User: The target is a 2Fe-2S ferredoxin-type domain-containing protein from Myxococcota.

Target sequence: MPTVTFESADGSIKKTVDAPKGGSLADLCDDHEAPIPFSCRSASCATCHIEVLEGAEALLPPEDEELDVLEAIDAAPPRFRLACCAKMKAGAATVRVRAQNDY

Starting binder: DDLPKNGLIVILIVVDVDEENLTLTVVEFKEVPVSSKRAARKLKRITRVMKRLLREYEEMKKNGTLTKEELRKLKRRFDKINDVFKIIYEKNQ

Modelled complex:
Amino acid sequence: MPTVTFESADGSIKKTVDAPKGGSLADLCDDHEAPIPFSCRSASCATCHIEVLEGAEALLPPEDEELDVLEAIDAAPPRFRLACCAKMKAGAATVRVRAQNDY
Amino acid sequence: DDLPKNGLIVILIVVDVDEENLTLTVVEFKEVPVSSKRAARKLKRITRVMKRLLREYEEMKKNGTLTKEELRKLKRRFDKINDVFKIIYEKNQ
Repeated sequence: MPTVTFESADGSIKKTVDAPKGGSLADLCDDHEAPIPFSCRSASCATCHIEVLEGAEALLPPEDEELDVLEAIDAAPPRFRLACCAKMKAGAATVRVRAQNDY
Repeated sequence: DDLPKNGLIVILIVVDVDEENLTLTVVEFKEVPVSSKRAARKLKRITRVMKRLLREYEEMKKNGTLTKEELRKLKRRFDKINDVFKIIYEKNQ
């Protein structure tokens, strides 16, 4: 069963959700109240900056817009992504990510 | 007070897009005030990305490879990086 584990920045909160069809990490966070902060509700804010602890290969590669933001904050993929931009491949295995911001 | 080595903090904002003439109108704001050395370093990285996007635009226009789709893509990339600048700036003031 494909799953995603979302961890808060200090590691105190961990939420694992099923993602059988893959999909947007932002939508999964919204659906399951995961501990990843989203501040602006517009795409590509750096608030949703995450570290991929496990399963980076299960995420679709970042597109140019995400790459520009990641470069700007000195956070290179595949280790770092933006949750508002990151999408899981269909049939993906286990992904584990940790928020880099706690506001 | 030890004056921070902030350098010139610059933001580039696209204020107009002319798809018929394949033209971006970009306004440059210099000497944006920043109170934190850490924030200034982050904002300088962001400015570097903005300047790279401007160079990509100029190169495509010079080489004749710029299309309406590439112009729209550049505008979206500018807008997104401007949003990052704003958020980092506001969080560190």

Model: Every structure and effect on binding described here is computed, not measured.

User: What does the binder mutation D83E do?

Model: D83, on helix 2, has no steady contact with the target. Lengthening it to glutamate is expected to help, and this variant becomes the incumbent, the design that further mutations build on. E83 finds no steady partner either, so the contacts don't explain the gain.

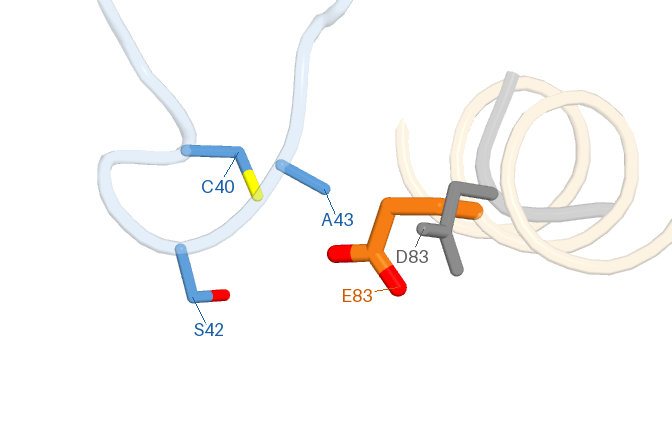
D83E near target C40, S42 and A43, with the old side chain gray, the new one orange and target residues blue. Throughout, dashed lines are the polar contacts of just the one model drawn; the text follows the consensus of the predictions, so the two can differ.

User: What about adding R41E, I46V and L71I?

Model: On helix 1, I46 grazes target A72 and R41 has no lasting contact, nor does L71 on helix 2. Together the mutations are expected to help, and all are kept. V46 still grazes A72, while binder K42 gains a salt bridge to target D102 and a hydrogen bond to the backbone of target Y103, a residue that binder I87 now also meets. The benefit may be indirect, and no single mutation can take the credit.

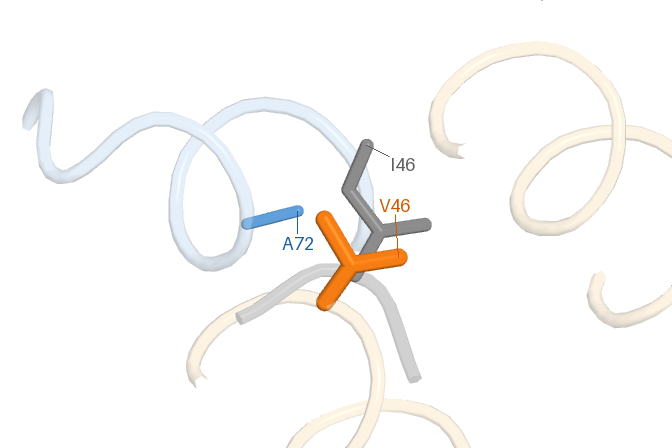
I46V beside target A72.

User: And K73I with E83I?

Model: Both lie on helix 2, where K73 forms a salt bridge with target D64 and E83 now rests against target S44. This pair is expected to hurt badly, so the incumbent stays. The variant cannot be placed reliably on the target. Losing the charge pair is a plausible cause, though a greasy side chain beside the polar serine could also contribute.

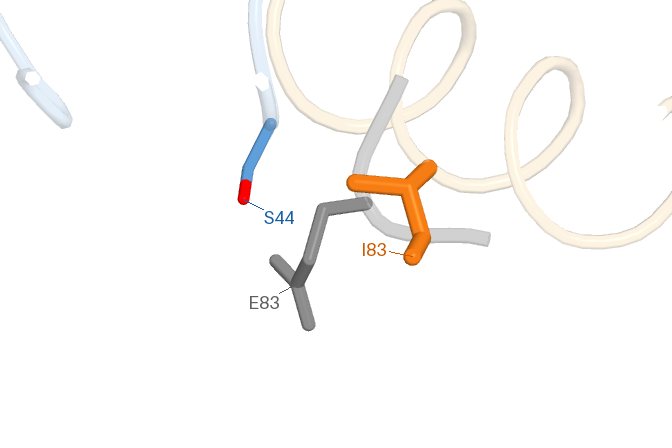
E83I beside target S44.

User: How do K42Y and R77Y fare?

Model: K42, on helix 1, holds target D102 and Y103, while R77, on helix 2, lies against target D64 and pairs with D68. The tyrosines are expected to hurt greatly and are dropped. No dependable binding arrangement emerges, perhaps because bulky neutral rings cannot replace positive charges facing acidic residues.

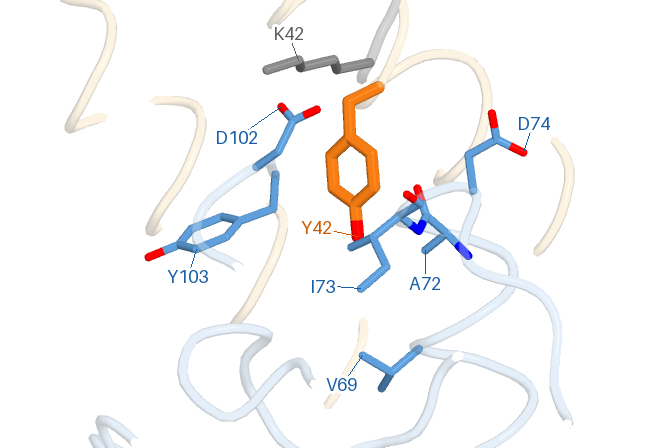
K42Y overlaid on the earlier design's pose, with target residues including D74, D102 and Y103.

User: What happens with L3F and K30R?

Model: Neither L3, in a loop, nor K30, on strand 2, steadily touches the target. The changes are expected to help, and both join the incumbent. The new residues make no steady contact either, but binder V46 settles against target A72, binder R77 adds a salt bridge to target D64, and binder V84 meets target S44. A subtle adjustment in how the helices sit may be responsible.

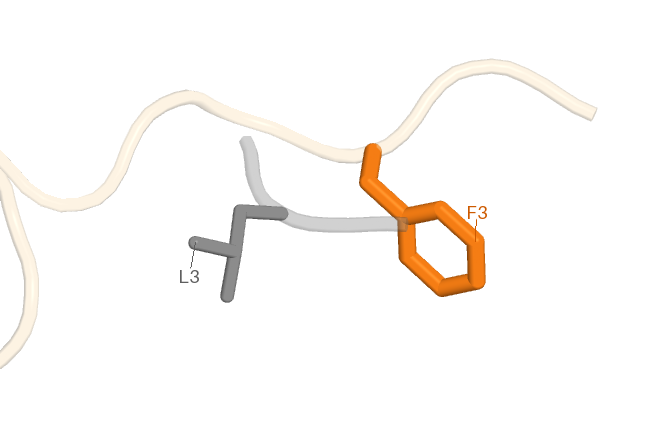
L3F, with no target residue close enough to draw.

User: What about D2N and I87H?

Model: D2 is a loop residue without a target partner, and I87, on helix 2, touches target C45 and Y103. The variant is expected to help and becomes the incumbent. N2 remains unengaged, and H87 keeps only the C45 contact. Binder V84 gains a backbone-to-backbone hydrogen bond with target S44, and binder K91 trades target Y103 for a salt bridge with D102. A more polar residue may suit the target's loop around C45, although its effect is not separated from that of D2N.

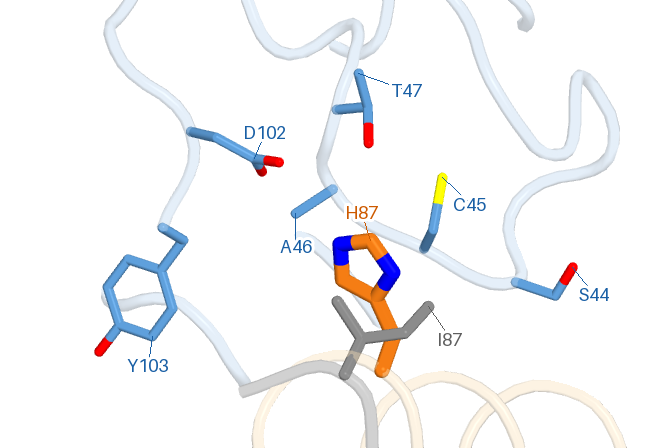
I87H among target S44, C45, A46, T47, D102 and Y103.

User: Suppose the binder takes V49T and K80T.

Model: V49, on helix 1, nestles against target D68, E71 and A72. K80, on helix 2, pairs with target E65, lies along A43 and S44, and hydrogen-bonds to the backbone of S42. These substitutions are expected to hurt severely and are not kept. The binder shifts: T49 hydrogen-bonds to target S44, T80 only brushes target A46 and I73, and binder R45 and K73 lose their salt bridges. Threonine probably lacks the reach and charge needed at 80, though added polarity at 49 may matter too.

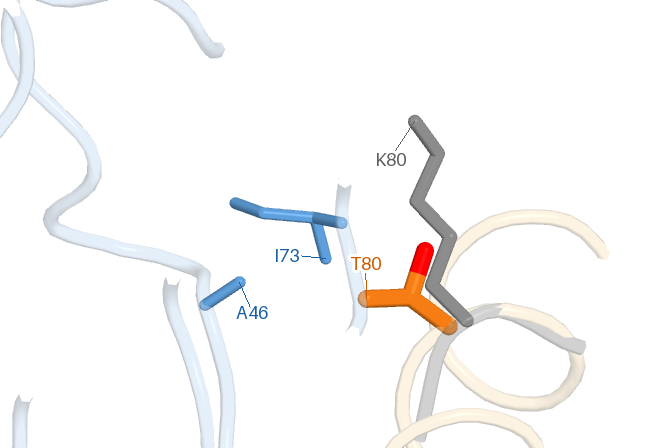
K80T near target A46 and I73, with the old binder overlaid on the new pose.

User: What do R52H, L53A and I81L do?

Model: On helix 1, R52 forms salt bridges with target D68 and E71, and L53 skims D68. I81 presses on that same aspartate from helix 2. The combination is expected to hurt a great deal, leaving the incumbent in place. The predictions settle on no clear complex, possibly because so much of the surface around target D68 changes at once.

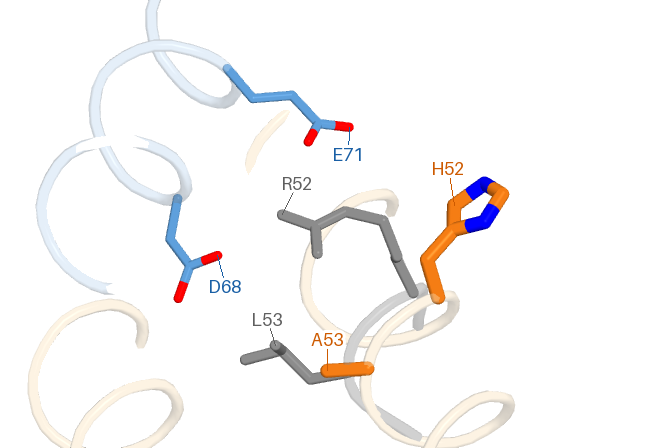
R52H and L53A overlaid on the earlier design's pose, beside target D68 and E71.

User: And K42R alone?

Model: In the incumbent, K42 leans on target Y103. Although it preserves the charge, arginine is expected to hurt sharply, so lysine stays. R42 has no steady partner, and binder K91 loses its salt bridge to target D102. This suggests that shape matters here, with the broad guanidinium group fitting poorly by the end of the target chain.

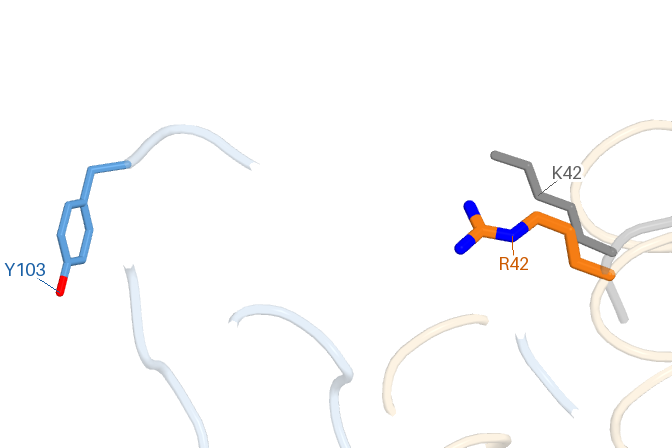
K42R beside target Y103.

User: How about R52Q, R77K and K91I?

Model: Each original residue pairs with target acids: R52 with D68 and E71, R77 with D64 and D68, and K91, on helix 2, with D102. Replacing them is expected to hurt heavily, and the variant is set aside. In a shifted pose, Q52 has no partner, K77 pairs with target E71 and I91 touches target Y103. Binder R38 reaches target A9, N101 and D102, but binder R45 loses target D74. The original salt bridges likely act together to keep the helices aligned.

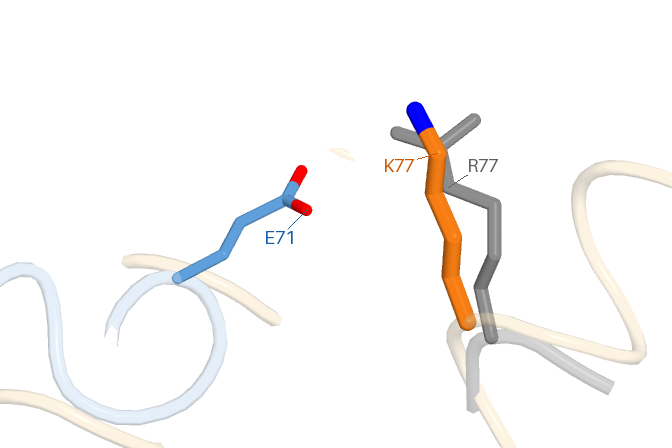
R77K near target E71, with the old binder overlaid on the new pose.

User: What comes of R45E with K80R?

Model: R45, on helix 1, touches target A72 and pairs with D74, while K80 links target E65 to the loop from S42 to S44. The mutations are expected to hurt substantially, and neither is retained. No convincing pose is found. Glutamate may repel target D74, and arginine may fit the lysine's site poorly, but the two effects can't be separated.

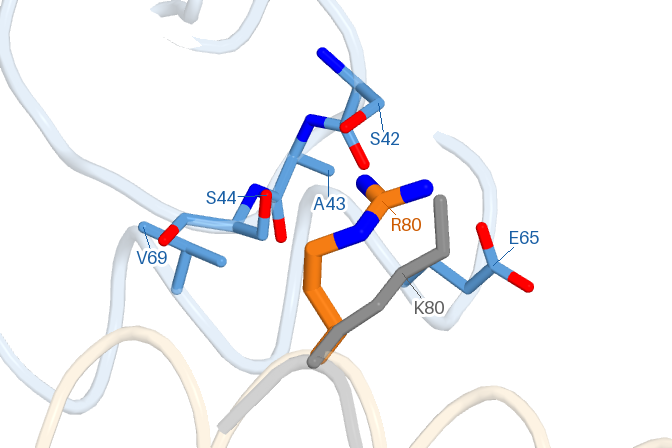
K80R overlaid on the earlier design's pose, with target S42, A43, S44, E65 and V69.

User: And K42Q with K91A?

Model: K42 contacts target Y103, and K91 pairs with target D102. Giving up both lysines is expected to hurt badly, so the incumbent stands. The binder moves, with Q42 hydrogen-bonding to target H49 and N101 and A91 left without a partner. Binder R45 and V46 lose target D74 and A72, respectively. The new hydrogen bonds apparently cannot make up for the original arrangement.

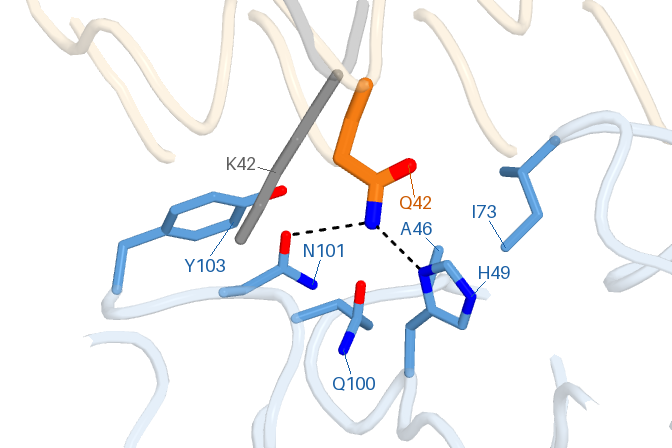
K42Q near target residues including H49, N101 and Y103, with the old binder overlaid on the new pose.

User: What does L53H do by itself?

Model: L53 makes only glancing contact with target D68. Histidine here is expected to hurt greatly and is discarded. The variant has no reliable placement on the target. So light a contact hardly explains that, but leucine may support the binder's own helix packing, which would also fit the result for the variant containing L53A.

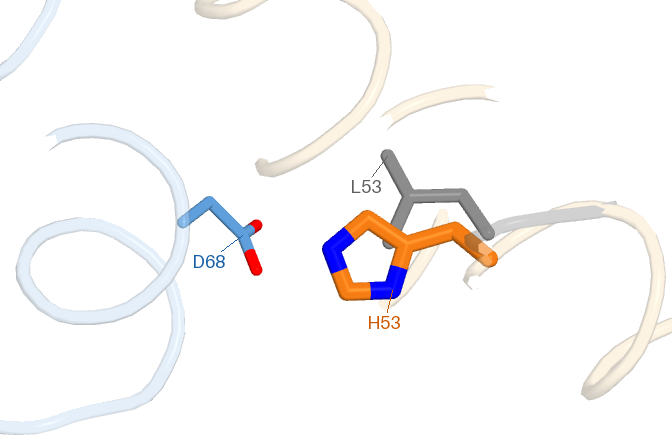
L53H overlaid on the earlier design's pose, beside target D68.

User: What about E83N?

Model: E83 rests against target S44. Asparagine is expected to leave binding about the same, so the incumbent keeps glutamate. N83 preserves the contact, and binder H87 gains a hydrogen bond to target T47, while binder K42 and K91 lose their holds on target Y103 and D102. The gain and losses may roughly cancel.

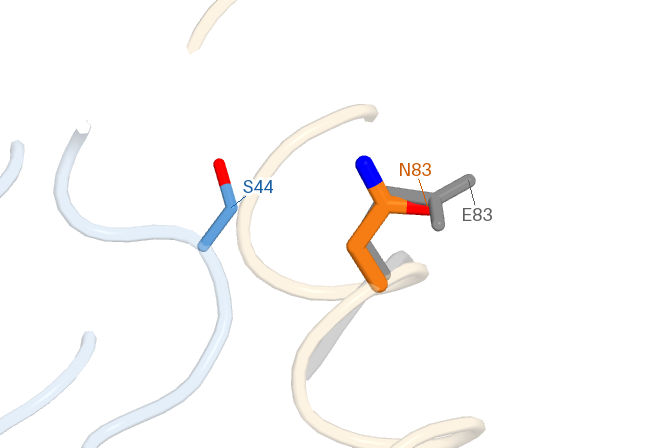
E83N beside target S44.

User: How do R76I and E83K compare with the incumbent?

Model: R76, on helix 2, forms a salt bridge with target E65, and E83 touches target S44. This variant is expected to hurt and is not adopted. I76 merely brushes E65, while K83 still meets S44. Binder K80 slips off that serine, and binder K91 loses target D102. The missing salt bridges are a likely cause, though the charge reversal at 83 may share the blame.

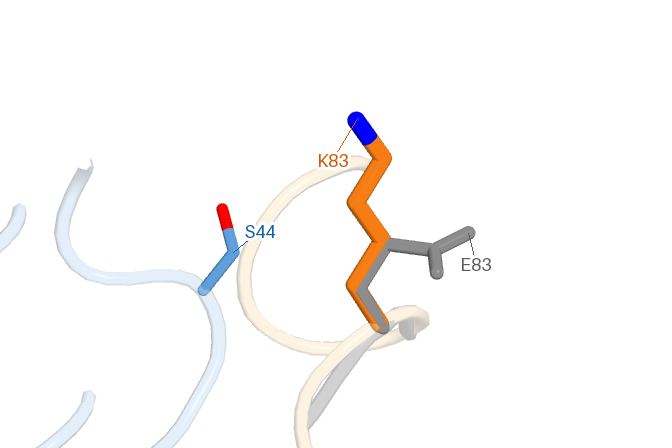
E83K beside target S44.

User: And V84W?

Model: V84, on helix 2, sits against target S44, C45 and V69, with a backbone hydrogen bond to S44. Tryptophan is expected to hurt severely, so valine stays. No trustworthy complex results, probably because the large ring cannot fit between the target's loop and helix.

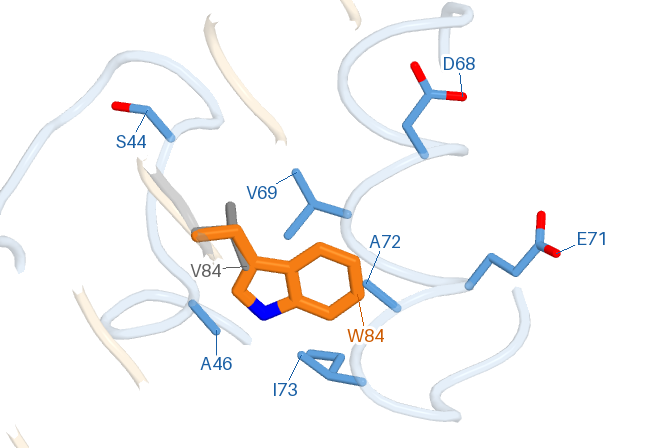
V84W overlaid on the earlier design's pose, with target residues including S44, A46, V69 and I73.

User: Which design is best overall?

Model: It is the incumbent carrying D2N, L3F, K30R, R41E, I46V, L71I, D83E and I87H. It is predicted to bind far better than the starting design, and its interface is modelled with confidence.

Final binder: DNFPKNGLIVILIVVDVDEENLTLTVVEFREVPVSSKRAAEKLKRVTRVMKRLLREYEEMKKNGTLTKEEIRKLKRRFDKINEVFKHIYEKNQ

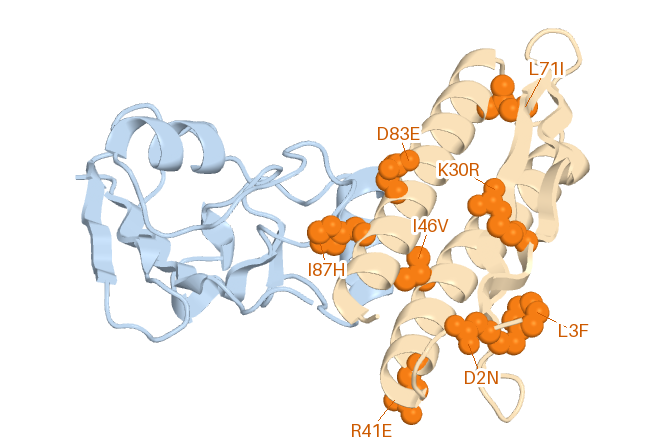
The final complex, with the target pale blue, the binder pale orange and side chains that differ from the start as orange spheres.

User: What does this target want from a binder?

Model: The predictions favor two helices that present positive side chains to the target's acidic stretch. Binder R45 pairs with target D74, R52 with D68 and E71, K73 with D64, R77 with D64 and D68, and both R76 and K80 with E65. These binder positions change only in combination with others, so their individual importance is uncertain.

Among the charges, modest hydrophobic residues are favored: binder V46, V49 and I81 against the target's helix, V84 between that helix and the neighboring loop, and L53 at the edge. Binder H87 meets target C45, and glutamate or asparagine at binder position 83 serves about equally beside target S44. At the end of the target chain, Y103 is met by binder K42 and I88, and D102 by binder K91.

The predicted gains come from variants that keep the central salt bridges and change peripheral or noncontacting residues. The predictions argue against neutralizing or reversing the interface's positive charges, putting a large ring at binder position 84 or histidine at 53, and assuming that arginine can stand in for lysine at 42.